User: The target is a DeoR family transcriptional regulator from Clostridium, possibly just one domain of it.

Target sequence: MTQAERQFAIRDYISDKRETSIKELMAEFGVSRNTIRSDLDAITPCTAFEMVPGHGGGIKALPGWSSGRRYLNQEQENLLAELLPGLQPEQQAVMKSILDAFALPKGSRQ

Starting nanobody, numbered sequentially along the chain: QVQLVESGGGLVQAGGSLRLSCAASERTDNIYNMGWFRQAPGKEREFVAAIFWSGGSTDYADSVKGRFTISRDNNKNTISLQMNSLKPEDTAVYYCAALLVYRYGGRIDYNRHWGQGTQVTVSS

A model of the two together, with the target as the first chain:
Amino acid sequence: MTQAERQFAIRDYISDKRETSIKELMAEFGVSRNTIRSDLDAITPCTAFEMVPGHGGGIKALPGWSSGRRYLNQEQENLLAELLPGLQPEQQAVMKSILDAFALPKGSRQ
Amino acid sequence: QVQLVESGGGLVQAGGSLRLSCAASERTDNIYNMGWFRQAPGKEREFVAAIFWSGGSTDYADSVKGRFTISRDNNKNTISLQMNSLKPEDTAVYYCAALLVYRYGGRIDYNRHWGQGTQVTVSS
């Protein structure tokens, strides 16, 4: 299992479990806290999860996100959003449906 | 199915040393990493150290860096944990863990295995 393969497995684990923690990921993959934090940072652009502060300190997958689904990247999303106001009303409705279906879900994470 | 057998636990005075060993019950080429976790009474299980089968790189919890050394014997699918400068806070049940990786026509599956644990007690 390469570093990239481990990062994909972590992404899939978060998607399947919907809720987990850094400690659970450490136990599942047999690696240190620093390694898990580095892996989470690396997968952030392609995932929609949030860190949950408090005693349990955890990771929640945002509703509507799934690891098996392909999403627009930020550059693509920004371009479509810029073009939206200039479209005819019927075209705007179709563009909004595209963004609703394929934009990465947003939460408290930036 | 792989079974993990720990040995080498016991009682030691603070500042002392102890060496733990863990052997996989069968030879297998599927090991990705092996390592150690520990659990003190009333506390959550915590990561201690791991060694990766490819390249032999190691990973340590901050609390044990410089005091503990993980190593492996390539001929036996066996790891060891050399624990030096032991402190009462190191008192715990130490669990061996292994992550096995299986490849099927471009797919990757993995399984985590745990040993039964060995007690380490550090007296002040």

Model: All structures and binding effects discussed here are inferred by computation, not observed in experiments.

User: What does Leu99Arg do in the nanobody's CDR3?

Model: Computed binding goes down sharply. In the parent, the best design so far, Leu99 rests against the target's Phe29. With arginine, the complex cannot be placed reliably, so its new contacts are unknown. A long, charged side chain probably suits this aromatic surface poorly.

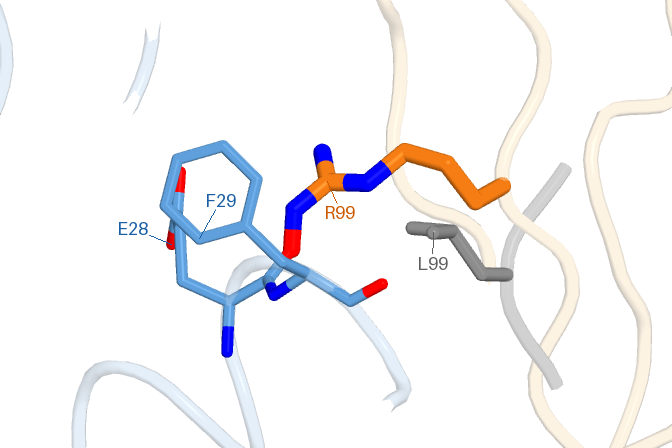
Leu99Arg near target Glu28 and Phe29, with the old side chain gray, the new one orange and target residues blue. Dashes in these pictures mark polar contacts in a single prediction; only those that persist from model to model count as bonds in the text.

User: What about Leu99Phe with Arg112Phe, both in CDR3?

Model: This variant scores far below the parent and has no dependable binding geometry. Phenylalanine keeps position 99 hydrophobic but adds bulk beside the target's Phe29. At 112, it cannot make arginine's salt bridge to the target's Glu28. Either change could be responsible.

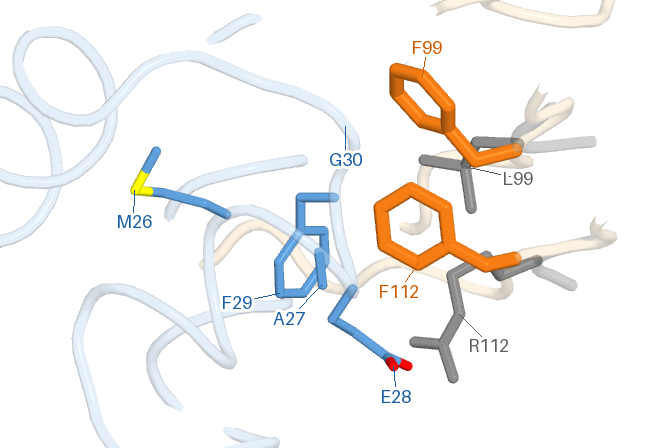
Leu99Phe and Arg112Phe overlaid on the parent's pose, near target Met26 through Gly30.

User: How do Ala50Tyr and Phe52Tyr fare together in CDR2?

Model: The variant is expected to be a much weaker binder, and its placement is uncertain. The parent's Ala50 only grazes the target's Gly30, while Phe52 lies against Val31. Tyrosine may overfill the space at 50 or bring an unwelcome hydroxyl to 52, but the pair cannot distinguish these possibilities.

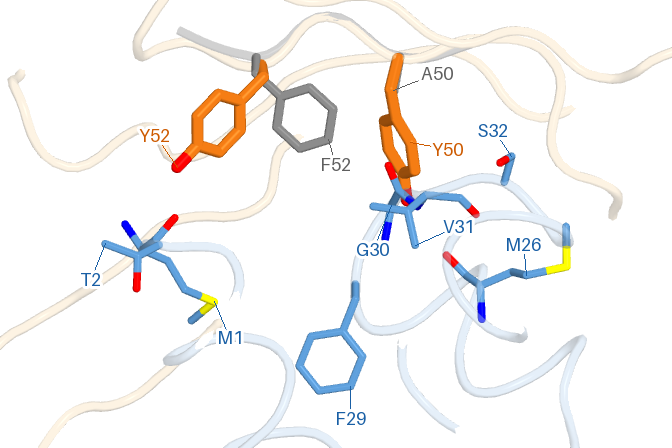
Ala50Tyr and Phe52Tyr overlaid on the parent's pose, near target Phe29, Gly30 and Val31.

User: And Asp59Ala, also in CDR2?

Model: Computed binding drops steeply. Asp59 sits against the target's Ser32 and hydrogen-bonds to its backbone, its side chain and Thr35. Alanine's methyl group can make none of these bonds, which plausibly explains why no clear arrangement emerges for the complex.

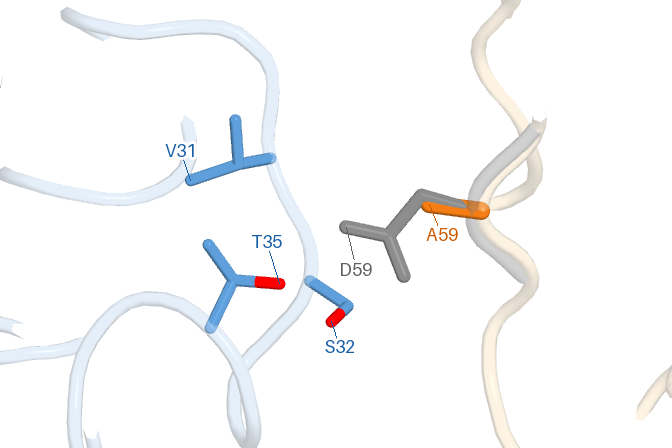
Asp59Ala overlaid on the parent's pose, beside target Val31, Ser32 and Thr35.

User: What happens with Asp59Tyr?

Model: It scores well below the parent, with no trustworthy placement. Tyrosine can hydrogen-bond, but its hydroxyl sits at the far end of a large ring. It probably cannot stand in for a compact carboxylate next to the target's Ser32 and Thr35.

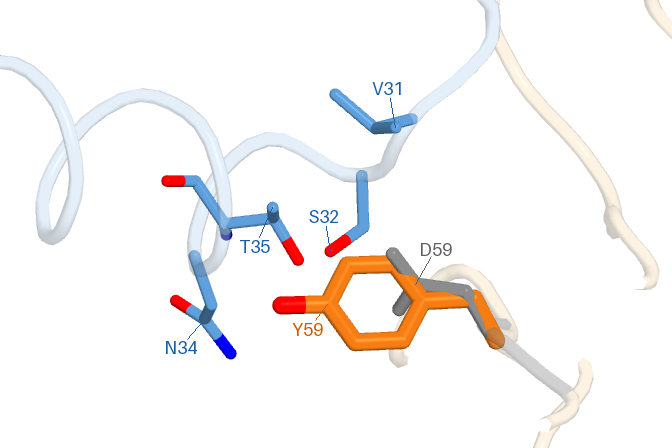
Asp59Tyr overlaid on the parent's pose, beside target Ser32, Asn34 and Thr35.

User: Suppose Asp59Ile is paired with Arg112Lys.

Model: Computed binding falls a long way, and the docking is unresolved. Isoleucine offers no side-chain hydrogen bonds to the target's Ser32 or Thr35. Lysine keeps the positive charge that Arg112 presents to the target's Glu28. The earlier results make position 59 the likelier cause, though lysine is not tested alone.

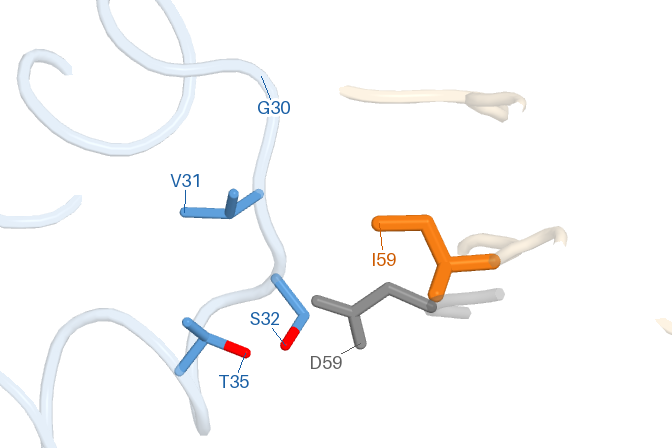
Asp59Ile near target Val31, Ser32 and Thr35.

User: What comes of Val101Thr with Tyr110Trp in CDR3?

Model: A much weaker binder is expected. In the parent, both residues touch the target's Met1, and Tyr110 also meets Phe29 and hydrogen-bonds to Glu28. Threonine adds polarity beside the methionine, while tryptophan enlarges the ring and removes the hydroxyl. With no reliable model of the new complex, neither can be singled out.

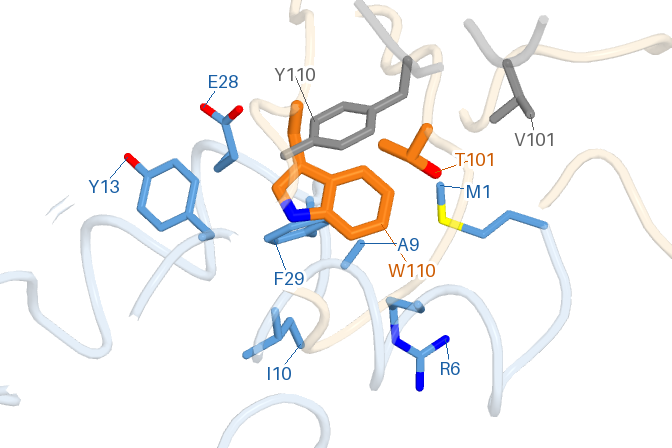
Val101Thr and Tyr110Trp overlaid on the parent's pose, near target Met1, Glu28 and Phe29.

User: How about Asn33Leu in CDR1 together with Asp59Glu?

Model: The pair scores far below the parent, leaving the binding geometry in doubt. Asn33 hydrogen-bonds to the target backbone at Phe29 and Gly30, which leucine's side chain cannot do. Glutamate keeps the charge at 59 but may reach too far for the target's Ser32 and Thr35. Their separate effects are unknown here.

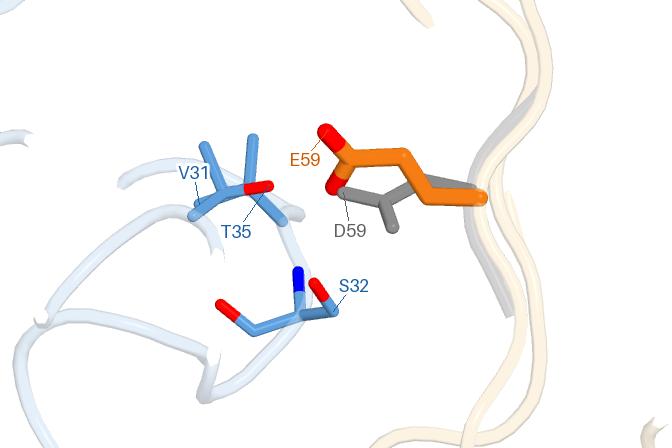
Asp59Glu overlaid on the parent's pose, near target Val31, Ser32 and Thr35.

User: What does Tyr110Arg do?

Model: Computed binding goes up. Arginine keeps tyrosine's contacts with the target's Met1 and Phe29, and replaces the hydrogen bond to Glu28 with a salt bridge. Its long stem appears to serve the hydrophobic neighbors while its charged tip serves the acid.

Elsewhere, the nanobody's Asp62 gains a hydrogen bond to the target's Asn34, and Arg112 gains one to the backbone of Ala27. These may contribute too. This variant becomes the parent.

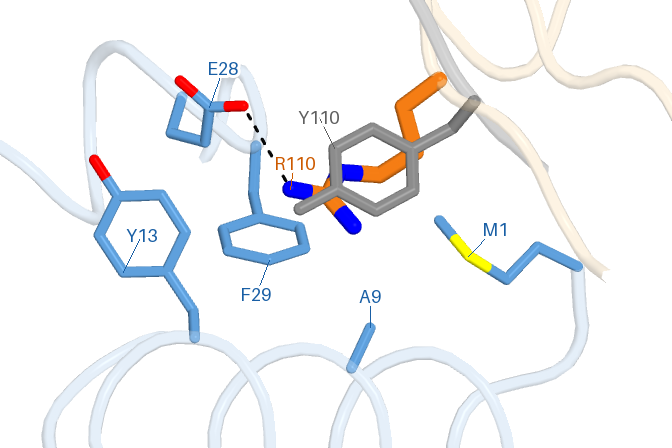
Tyr110Arg among target Met1, Ala9, Tyr13, Glu28 and Phe29.

User: On that parent, what about Leu99Ile with Arg112His?

Model: This is expected to be a stronger binder. Ile99 preserves the hydrophobic contact with the target's Phe29. Where Arg112 bonded to the backbone of the target's Ala27, the shorter histidine bonds to the backbone of Glu28 and nestles against that residue. The nanobody's Arg110 also gains close contact with Glu28, while its Phe37 loses touch with Met26.

A closer fit around Glu28 may explain the gain, but neither substitution is isolated. Both are carried into the new parent.

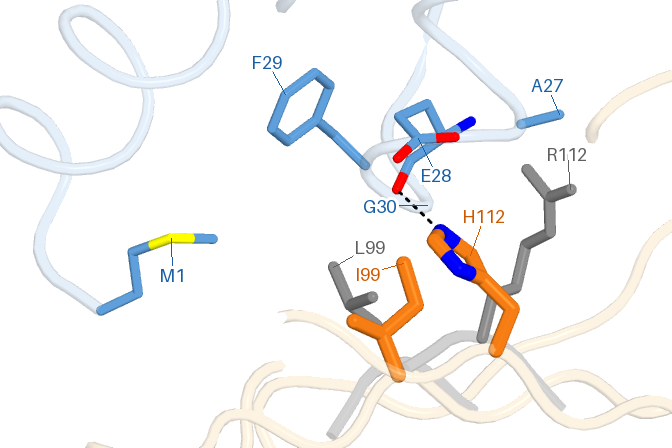
Leu99Ile and Arg112His near target Ala27, Glu28 and Phe29.

User: How does Asp59Tyr behave in this background?

Model: Computed binding again goes down steeply, with no credible placement. The parent's Asp59 still bonds to the target's Ser32 and Thr35, and the changes in CDR3 apparently do not make up for replacing it.

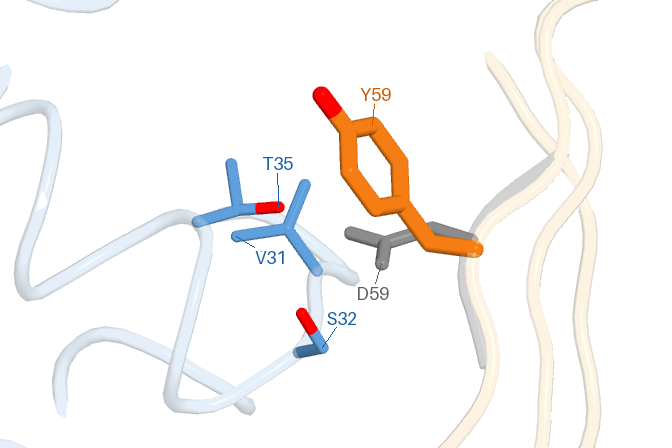
Asp59Tyr overlaid on the parent's pose, next to target Val31, Ser32 and Thr35.

User: What about Arg103Ile in CDR3, along with His112Arg?

Model: The variant scores far below the parent, although its contacts can still be read. Arg103's salt bridge to the target's Glu5 disappears, and isoleucine only brushes Met1 and Glu5. Arg112 gives up histidine's bond to the Glu28 backbone, but contacts Ala27, bonds to its backbone and forms a salt bridge with Glu28.

Earlier parents accommodate arginine at 112, so the lost Glu5 bridge is a plausible cause. The reversal at 112 may also have a cost.

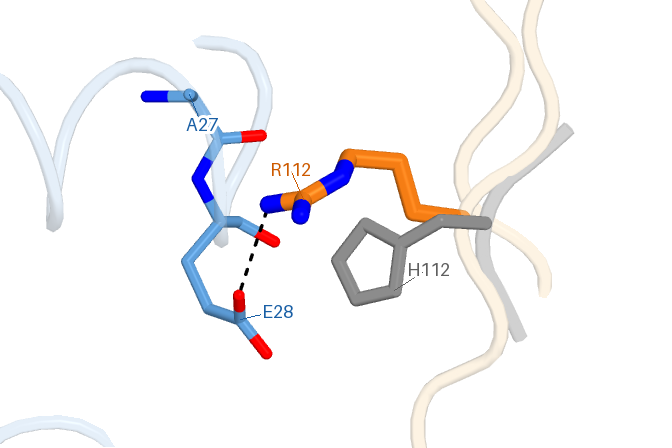
His112Arg beside target Ala27 and Glu28.

User: And His112Phe by itself?

Model: It is expected to be a far weaker binder, with an unsettled position on the target. Phenylalanine is aromatic like histidine, but it is larger and has no ring nitrogens for hydrogen bonding. Since His112 bonds to the backbone of the target's Glu28, this site seems to need polarity more than a ring.

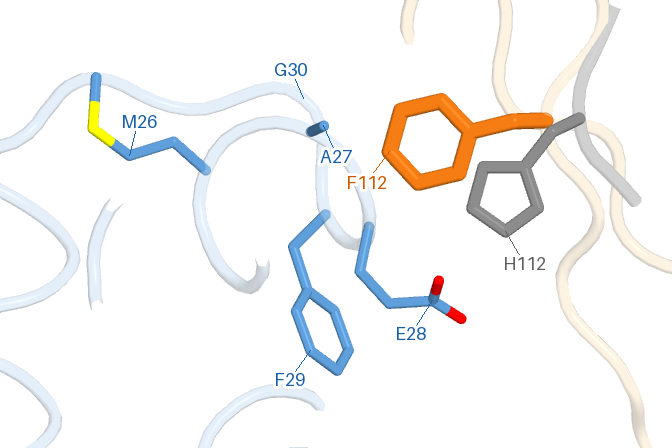
His112Phe overlaid on the parent's pose, near target Ala27, Glu28 and Phe29.

User: What if Tyr32Glu in CDR1 accompanies His112Phe?

Model: Computed binding is much lower than the parent's, and no firm arrangement emerges. Tyr32 leans on the target's Met1 and hydrogen-bonds to Arg6. Glutamate could in principle pair with that arginine, but lacks the ring. Because His112Phe is already very damaging alone, this shows only that glutamate does not rescue it.

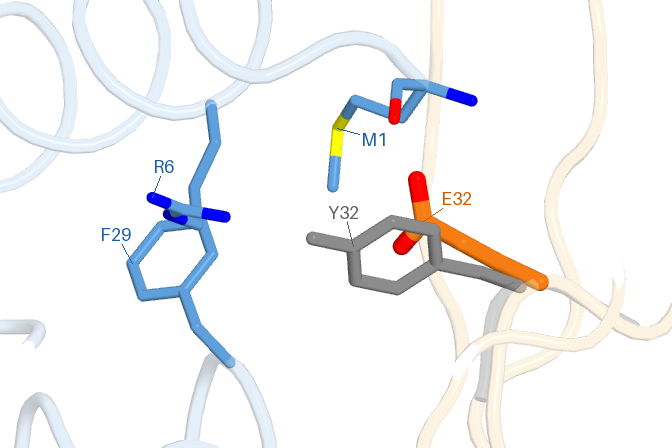
Tyr32Glu overlaid on the parent's pose, near target Met1, Arg6 and Phe29.

User: What does Asn33Leu do alone?

Model: It scores far below the parent and cannot be docked with confidence. Leucine is close to asparagine in size, so the likely problem is losing the amide that bonds to the target backbone at Phe29 and Gly30. It also means the earlier pairing with Asp59Glu says little about glutamate.

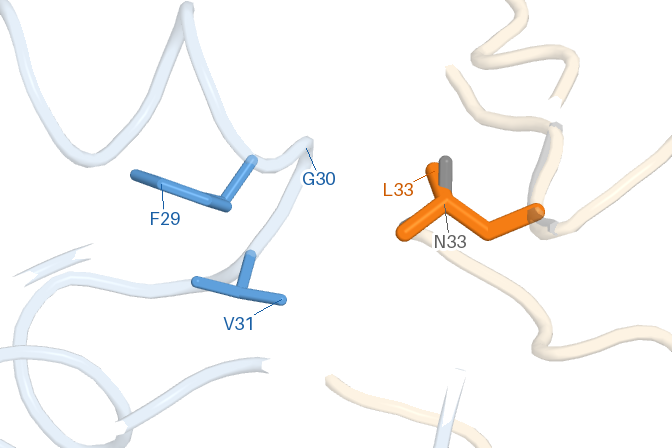
Asn33Leu overlaid on the parent's pose, beside target Phe29, Gly30 and Val31.

User: How does Asp59Gly fare?

Model: Computed binding declines sharply, and the orientation is uncertain. Glycine removes the side chain that bonds to the target's Ser32 and Thr35. With small and large replacements both faring poorly, the missing carboxylate is a better common explanation than crowding.

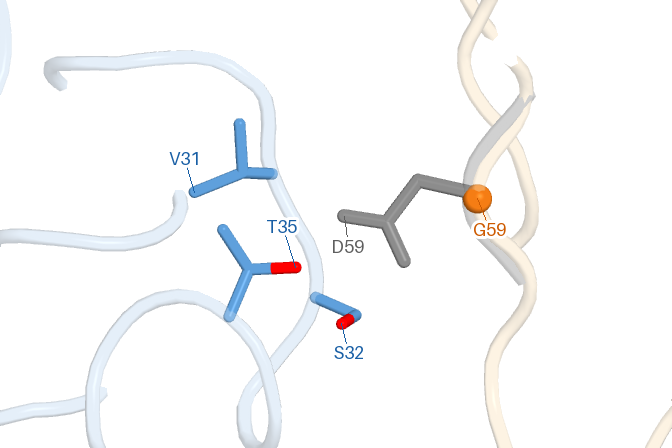
Asp59Gly overlaid on the parent's pose, near target Val31, Ser32 and Thr35.

User: What about Val101Phe combined with His112Gly?

Model: A considerably weaker binder is expected, with no dependable contacts to inspect. Phenylalanine may be too bulky where Val101 meets the target's Met1, and glycine removes the ring that sits against Glu28. The loss could come from either or both.

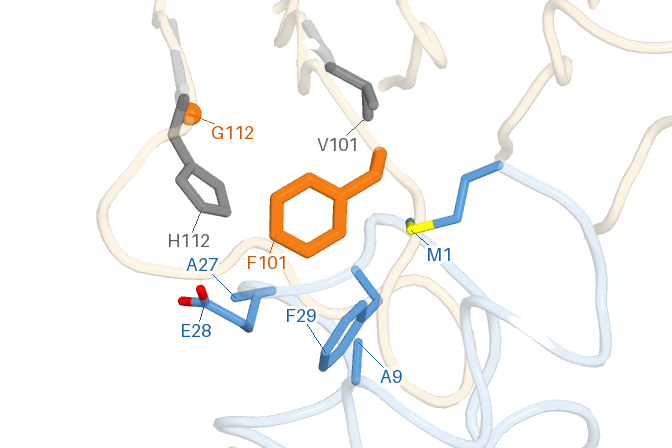
Val101Phe and His112Gly overlaid on the parent's pose, near target Met1, Glu28 and Phe29.

User: What is the effect of Phe52Tyr on its own?

Model: The variant scores far below the parent and loses its well-defined placement. Phe52 makes a hydrophobic contact with the target's Val31, and tyrosine adds only a hydroxyl. That group might be crowded or lack a partner, but the contacts do not explain so large an effect.

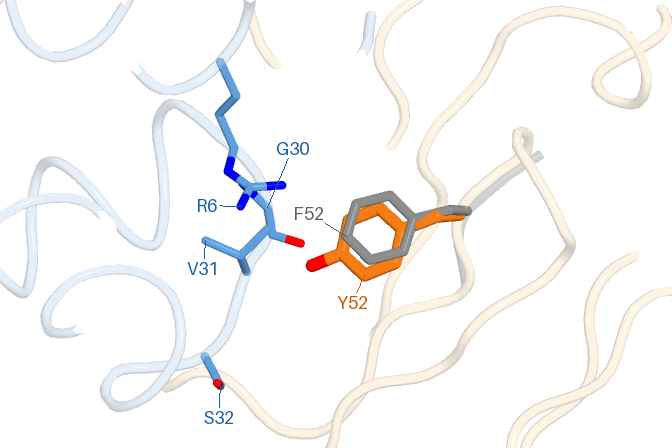
Phe52Tyr overlaid on the parent's pose, near target Arg6, Gly30, Val31 and Ser32.

User: And Asp59Glu with Arg110Ser?

Model: Computed binding goes down heavily, with no reliable structure for the complex. Serine is too short to reproduce Arg110's contacts with the target's Met1 and Phe29, and cannot form its salt bridge to Glu28. Glutamate may misplace the carboxylate near Ser32 and Thr35, but again its own effect is hidden.

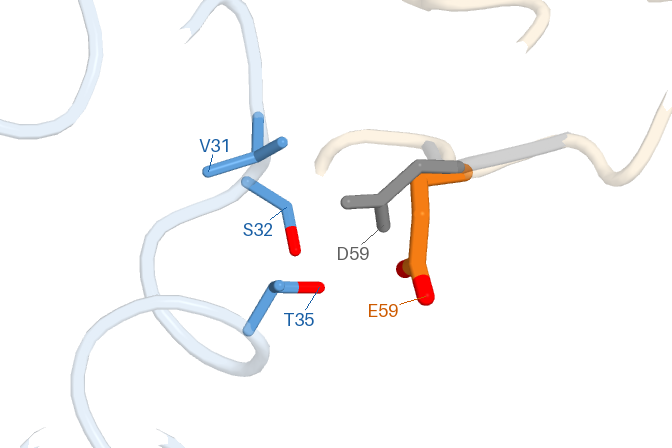
Asp59Glu overlaid on the parent's pose, alongside target Val31, Ser32 and Thr35.

User: Which design is best overall?

Model: The one carrying Leu99Ile, Tyr110Arg and Arg112His. It scores far above the starting nanobody, though its predicted interface is only moderately confident.

Its sequence is: QVQLVESGGGLVQAGGSLRLSCAASERTDNIYNMGWFRQAPGKEREFVAAIFWSGGSTDYADSVKGRFTISRDNNKNTISLQMNSLKPEDTAVYYCAAILVYRYGGRIDRNHHWGQGTQVTVSS

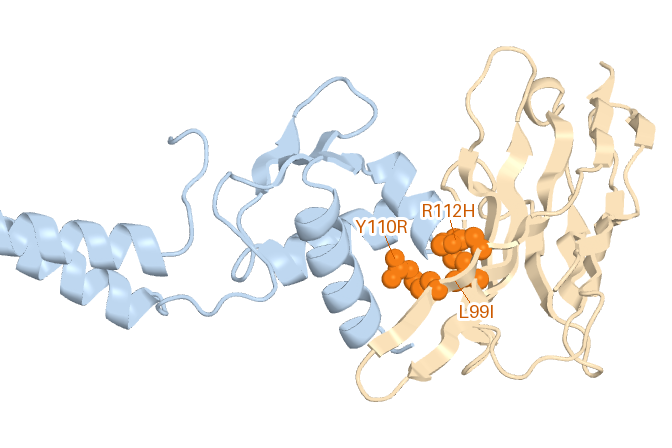
The whole final complex, with the target pale blue, the nanobody pale orange and side chains that differ from the start as orange spheres.

User: So what does this target want from a binder?

Model: The predictions favor compact polar groups along the target's stretch from Glu28 to Thr35. On the nanobody, that means Asp59 for Ser32 and Thr35, Asn33 for the backbone of Phe29 and Gly30, and a hydrogen-bonding side chain such as His112 beside Glu28.

They also favor positive charges facing the target's acids. Arg110 pairs with Glu28 while touching Met1 and Phe29, and Arg103 pairs with Glu5, though its importance is not isolated.

Hydrophobic contacts appear to need a close fit: isoleucine or leucine at 99 against Phe29, Phe52 against Val31 and, less certainly, Val101 against Met1. Tyr32, Ile108 and the framework residues Phe37, Glu44, Phe47 and Asp62 also meet the target, but none is varied alone.

The predictions argue against replacing Asp59, putting leucine at 33 or phenylalanine at 112, introducing arginine at 99, or adding a hydroxyl to Phe52.